# Fitting a minibinder to a STAS/SEC14 domain

This site on a STAS/SEC14 domain-containing protein from Thalassomonas mixes nonpolar helical side chains with acidic residues and exposed loop backbone. An 88-residue binder has to cover the greasy parts while accommodating the polar groups around them.

Target sequence: MKEMKKHGVVTLNWQANLLVLRAYGPFNEEGIEAIFHEAQQSVINRQLQSWNRLEILDDETLGSPAVLNRVKDLYTWFENNGCEHTALVVSNCVQIYVAEELLKSKAKIFRDLDAAKKWLSEQP

Starting binder: MTLDEYEEKLKEIISAKNVDYELFKKTLEEFVEKAKKQPDPDPVIGKILFNVLFKDQPDDANYIVSVTKENILRIDFKDGEVVEVPLN

Predicted complex (target, then binder):
């Protein structure tokens, strides 16, 4: 594995004030930096004062301690730039505990996509 | 060895200046085998792996962690070594 080669992919799709973010791992530091930039530009271009996020992780979405810390930075940026509620949909037992480390924001963890969507629809 | 003792041993192995990959893999396999005897093993496995690989490791740790669709823990080290352990 080359440290400069980018790993990890996200897709971003807006549904009114909901950002649907699908992550396909694993991520290295170069991959997470590319996503940081792409996600920030997408939010800025929407010009919303308030929005929610549905984040869906594939099984392989993990990384390194450095990647986790960078994801914390991205989640903080989202919170400071209008993200009100986040539903994270996880696929495996390790992702649960990584996600719980990130839960200092207004995030809630789900194993089931439909439950996550319902919860978000019930938020103000 | 208890599950807590496995957690500490795994941290010691992965934090060494020169990681003993064979010992790390063997110890992981033993940990998973013992954890699978619990009534609900997934929370125990997930928490201990998070503590070993993420919570208690520095930012400059030399590996990338993933779990495959076949529920295999995979750890890719920067020197090219790979450790794979089934979690089932």
């Amino acid at each position: 594995m080359k440290e400069m080669k980018k790993h990890g992919v996200v897709t971003l799709n807006w549904q009114a004030n909901l950002l649907v973010l699908r992550a396909y791992g694993p991520f290295n530091e170069e991959g997470i930096e590319a996503i940081f930039h792409e996600a920030q530009q997408s939010v800025i271009n929407r010009q919303l004062q308030s929005w929610n996020r549905l984040e869906i992780l594939d099984d392989e979405t993990l990384g390194s301690p450095a990647v986790l810390n960078r994801v914390k930075d991205l989640y903080t940026w989202f919170e400071n730039n209008g993200c009100e509620h986040t539903a994270l949909v996880v696929s495996n037992c390790v992702q649960i505990y990584v996600a719980e480390e990130l839960l200092k924001s207004k995030a809630k963890i789900f194993r089931d996509l439909d439950a996550a969507k319902k919860w978000l629809s019930e938020q103000p | 060895m208890t599950l807590d003792e496995y957690e500490e041993k795994l941290k010691e192995i992965i934090s060494a200046k020169n990681v003993d990959y064979e010992l790390f893999k063997k110890t992981l396999e033993e940990f998973v085998e013992k954890a699978k005897k619990q009534p609900d093993p997934d929370p125990v496995i997930g928490k201990i792996l998070f503590n070993v690989l993420f919570k208690d490791q520095p930012d400059d740790a030399n590996y990338i962690v993933s779990v495959t669709k076949e529920n295999i823990l995979r750890i890719d080290f920067k020197d090219g070594e790979v450790v794979e352990v089934p979690l089932n």

All structures and binding changes here come from a computer model's assessment of predicted interfaces, and none is measured. Each candidate is compared with the parent sequence, the leading design at that point. Mutations always refer to the binder.

## 1. G46R

G46, in binder helix 3, only grazes target C93, V94 and Y97. Arginine ranks far lower, and the model cannot place the binder with confidence. There is probably too little room for a long, charged side chain.

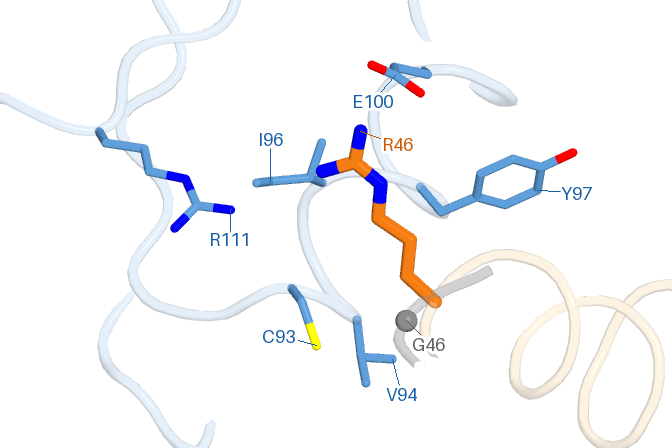
G46R beside target C93, V94 and Y97, with the old side chain gray, the new one orange and target residues blue. In every panel, a dashed line is a polar contact in that particular model; the text counts only contacts that most of the models share.

## 2. D59S

Binder loop residue D59 hydrogen-bonds to target N69. Predicted binding hardly changes with serine. S59 loses the bond and just brushes target A66, so that bond looks dispensable. The parent sequence stays.

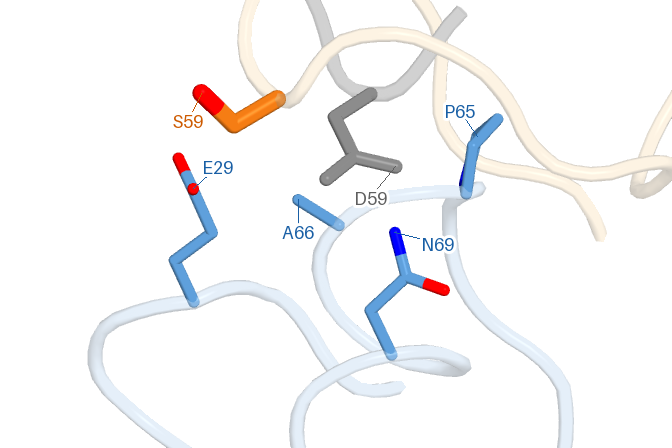
D59S with target P65, A66 and N69.

## 3. D60N/A61S

In the same loop, D60 has no lasting target contact and A61 rests on target P65. The pair is predicted to strengthen binding and becomes the parent sequence.

N60 packs against target P65 and forms a backbone-to-backbone hydrogen bond with A66, while S61 lightly touches target E29, S64 and A66. The binder's D59 bond to N69 and F54 contact with G63 disappear. The loop may sit better against the start of the target helix, though neither mutation can take sole credit.

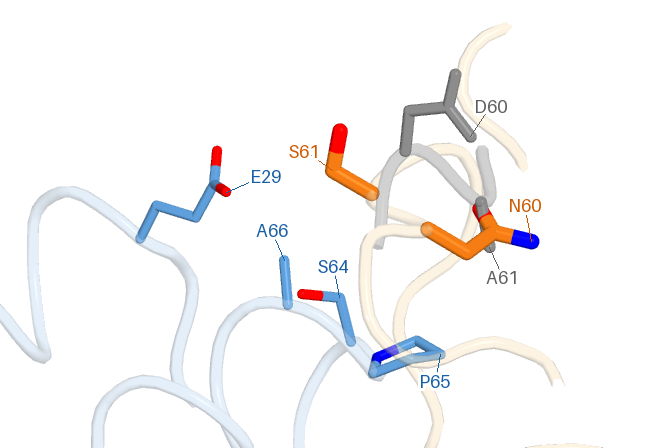
D60N/A61S with target E29, S64, P65 and A66.

## 4. D42E

D42, in helix 3, lies against target C93. Glutamate ranks about level and is not kept. It holds that contact and reaches target R111 for a salt bridge, and binder D59 regains its bond to N69. Exposure to water may make these polar links worth little.

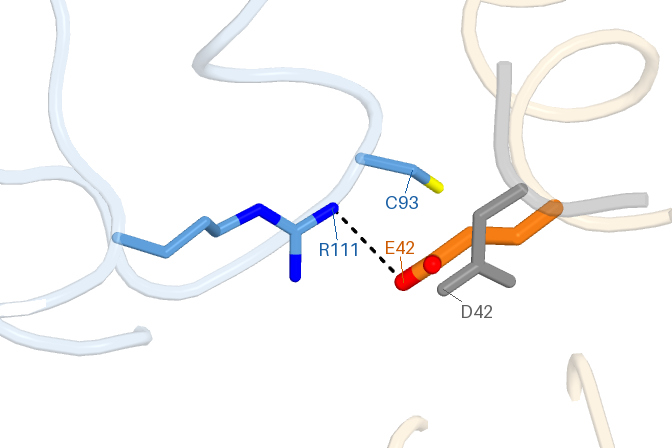
D42E with target C93 and R111.

## 5. L53Y

L53, also in helix 3, makes only glancing contact with target P65. Computed binding drops sharply with tyrosine. Y53 finds no steady partner, binder F54 loses target S64 and V98, and binder Q57 loses P65. The bulkier ring may disturb how its neighbors sit.

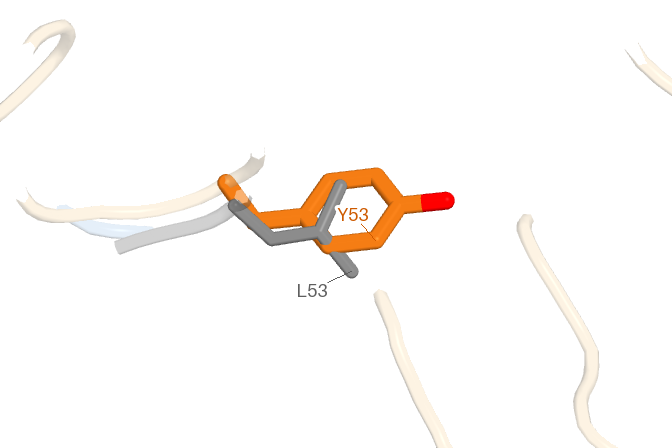
L53Y, with no target residue near enough to draw.

## 6. F50I/N60D

F50, in helix 3, covers target Y97, V98 and E101, while N60 holds P65 and the A66 backbone. This candidate is a poorer predicted binder and is dropped. I50 keeps Y97 and V98 but trades E101 for L102, D60 disengages, and binder F54 shifts from V98 to L102. Losing the aromatic face, the loop contacts or both could be responsible.

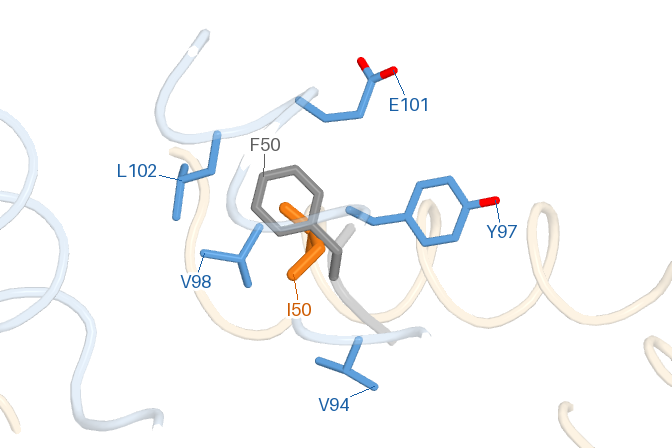
F50I with target Y97, V98, E101 and L102.

## 7. F54R

The ring of F54, in helix 3, nestles among target S64, P65, L68 and V98. Arginine is expected to hurt badly, and no reliable bound arrangement emerges. Burying a charge in this mostly nonpolar patch is likely costly.

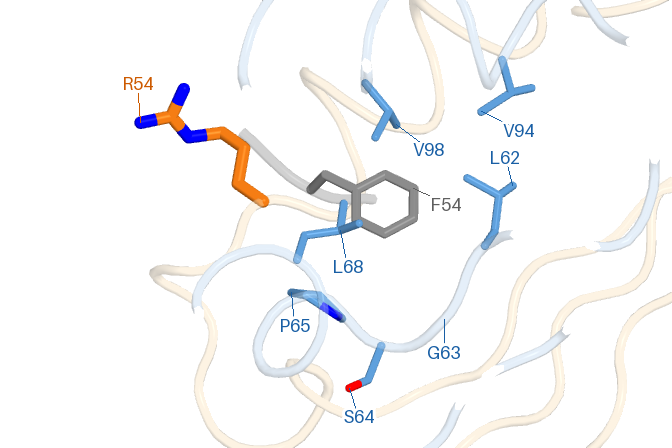
F54R laid onto the parent sequence's pose, with target S64, P65, L68 and V98.

## 8. F54H

Histidine puts a different ring at the same patch. It too ranks far lower, with the binder's placement uncertain. A ring alone seems insufficient, and phenylalanine's size and nonpolar surface probably both matter.

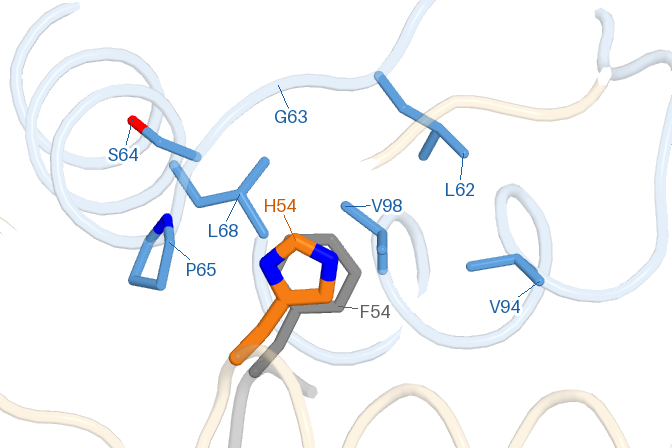
F54H with target S64, P65, L68 and V98.

## 9. P43D/L87M

P43, in helix 3, skims target Y97, and loop residue L87 has no regular target contact. Computed binding goes up, making this the parent sequence.

D43 packs against Y97 and hydrogen-bonds to it, plausibly because a carboxylate suits the tyrosine hydroxyl. Binder D59 also recovers its bond to N69. M87 stays off the target, so the contacts point toward D43, but the mutations are not tested separately.

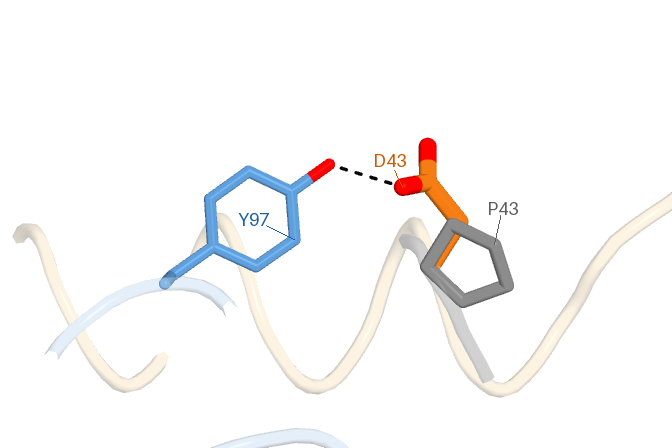
P43D with target Y97.

## 10. G46I/Y63W

G46 sits lightly against target C93, V94 and Y97, and Y63, in binder strand 1, rests on target P65. The pair is predicted to weaken binding greatly.

I46 packs on those same residues, but W63 only skims S64 and P65. Binder F50 and V67 gain contacts, while D43 loses Y97 and L49 loses V94. Bulk at 46 may displace the helix, consistent with G46R, although the tryptophan could share the blame.

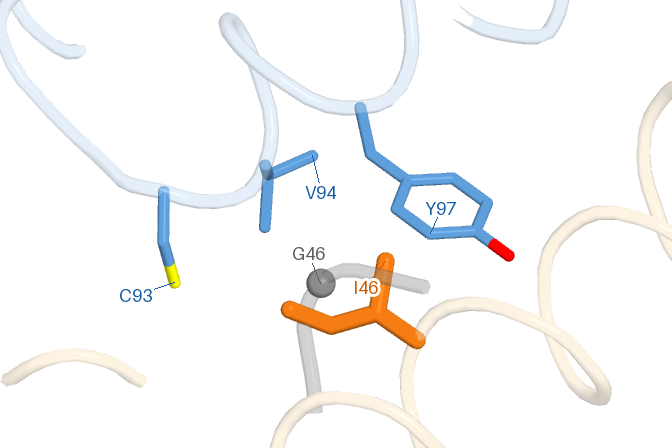
G46I with target C93, V94 and Y97.

## 11. S61D

S61 has only faint contact with target E29, S64 and A66. Aspartate gives a better predicted binder and is carried forward.

D61 hydrogen-bonds to target S64 and packs against A66. Carboxylates often suit the start of a helix, which may outweigh the nearby like charge of target E29. Binder P58 and D59 lose their hydrogen bonds to target N69, and P58 packs against it instead.

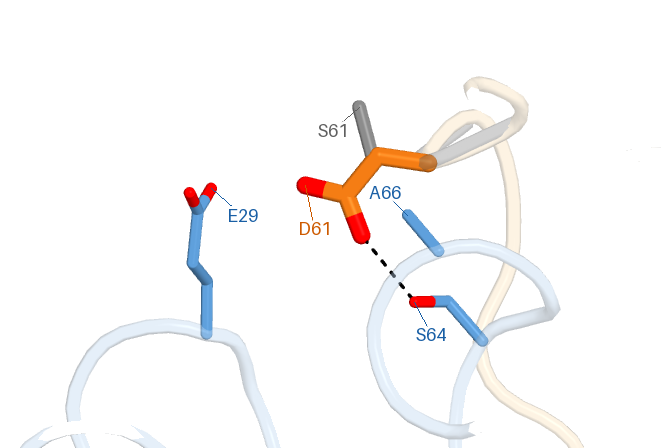
S61D with target E29, S64 and A66.

## 12. D42E/D59P

D42 rests on target C93, and D59 now just brushes A66. The ranking barely moves, so the parent sequence stands. E42 pairs with target R111 and P59 packs on N69. Binder F54 and N60 gain contacts, but I45 loses C93 and P58 loses N69, so gains and losses may cancel.

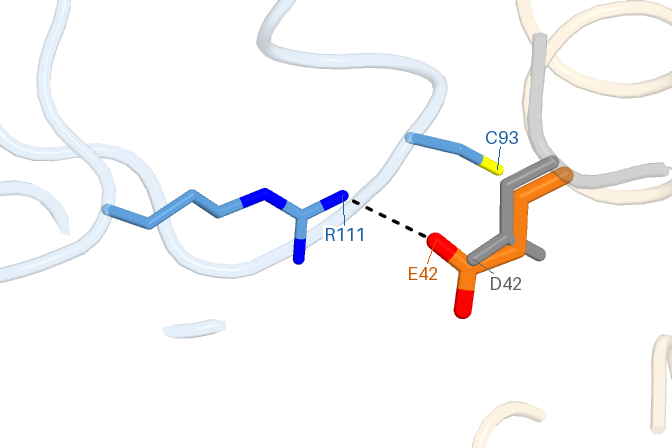
D42E with target C93 and R111.

## 13. D59P/K69E

Binder D59 is lightly on target A66, and binder loop residue K69 lies against the target's own D59. Predicted binding is essentially unchanged, and neither mutation is kept. P59 takes over target N69 from P58, while E69 nearly leaves the target aspartate. The charge reversal's small apparent cost suggests a peripheral contact.

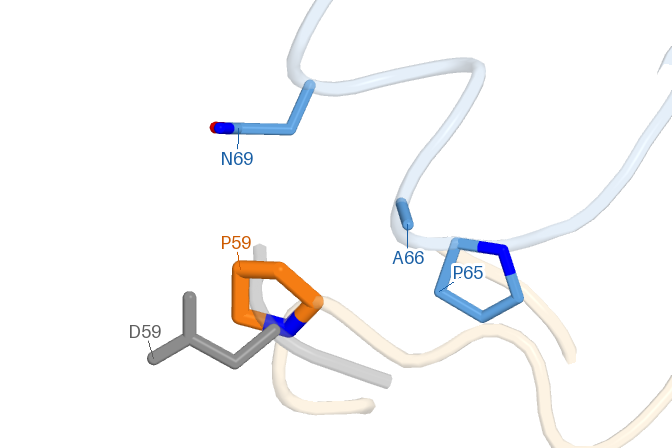
D59P with target P65, A66 and N69.

## 14. F54H/I64W

F54 occupies its nonpolar patch, and I64, in strand 1, touches target P26, N28 and G63. This candidate ranks much lower. H54 still reaches P65, L68 and V98, W64 leaves P26 and N28 for G63 and S64, and binder L49 loses V94. F54H already fares poorly alone, so the tryptophan's own effect is unclear.

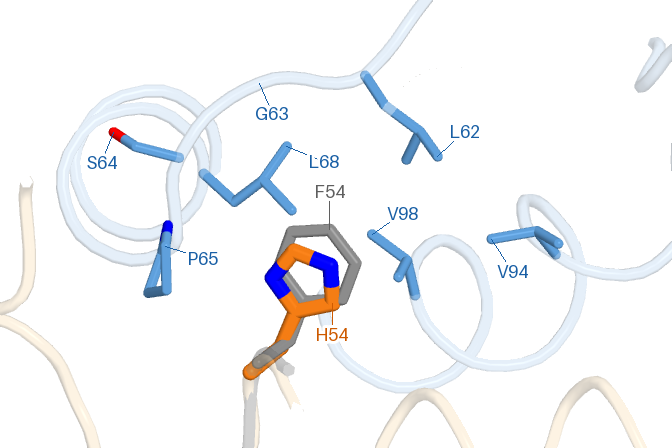
F54H with target P65, L68 and V98.

## 15. D59P

Proline alone replaces the aspartate that grazes target A66. It is expected neither to help nor to hurt, and is set aside. P59 packs on N69, with the same surrounding gains and losses as in candidate 12. The position appears tolerant.

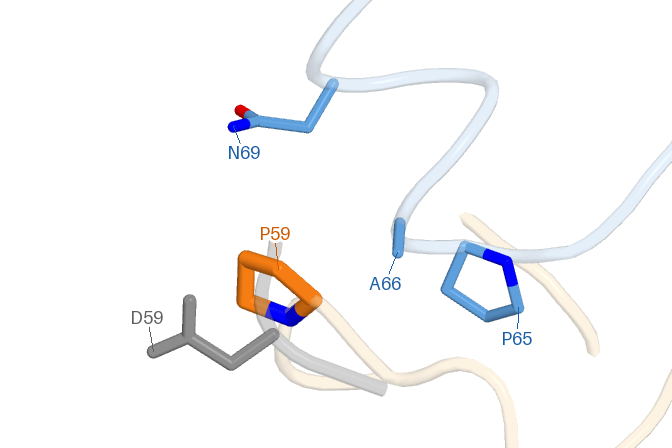
D59P with target P65, A66 and N69.

## 16. D42E

The aspartate against target C93 is lengthened again, on the current parent sequence. Computed binding stays about the same, and D42 remains. E42 gives up C93 for the R111 salt bridge, which again brings no clear benefit.

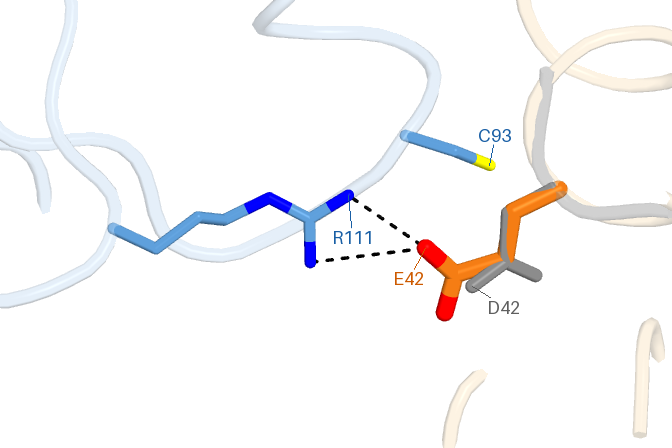
D42E with target C93 and R111.

## 17. D76I

D76, in binder strand 2, has slight contact with target E3. Isoleucine ranks lower and is discarded. I76 has no consistent target contact, and binder P58 switches from packing on target N69 to a backbone hydrogen bond with it. These changes do not explain the decline.

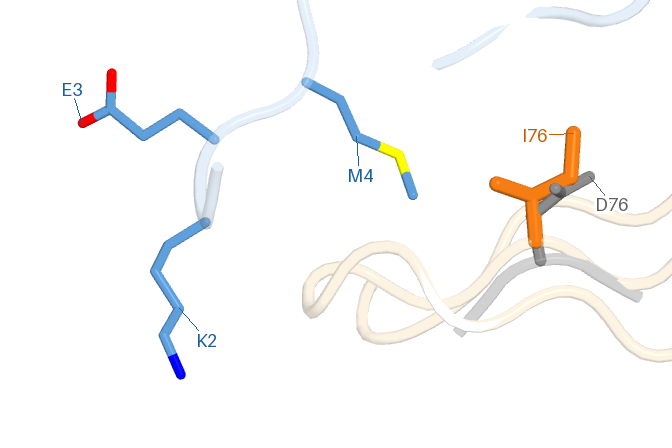
D76I with target K2, E3 and M4.

## What the predictions favor

The best design is candidate 11, carrying P43D/D60N/A61D/L87M relative to the start. It ranks far above the starting binder, with a confidently predicted interface.

Final binder: MTLDEYEEKLKEIISAKNVDYELFKKTLEEFVEKAKKQPDPDDVIGKILFNVLFKDQPDNDNYIVSVTKENILRIDFKDGEVVEVPMN

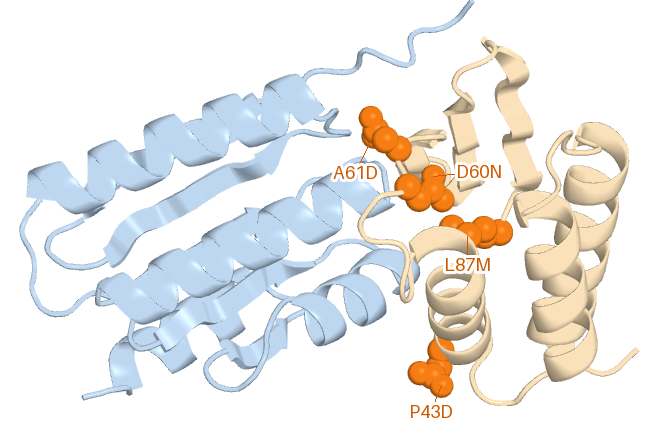
The final complex, target pale blue and binder pale orange, with side chains that differ from the start as orange spheres.

The predictions favor a close-fitting, nonpolar face on binder helix 3. Phenylalanine at 54 against target P65, L68 and V98 is the clearest requirement. F50 over target Y97 and V98 and glycine at 46 are also worth keeping, though F50 is only changed in a pair. Binder I45, L49 and the strand from Y63 to V67 supply further contacts, including a backbone bond from V65 to target G63, but are not probed individually.

Around this core, short polar side chains are favored: aspartate at 61 for target S64 and, with less direct evidence, asparagine at 60 by target P65 and A66 and aspartate at 43 for target Y97. Binder positions 42 and 59 tolerate the substitutions tried, and a salt bridge to target R111 adds no clear predicted gain. The changes to avoid are arginine or histidine at 54, bulk at 46, tyrosine at 53 and isoleucine at 76.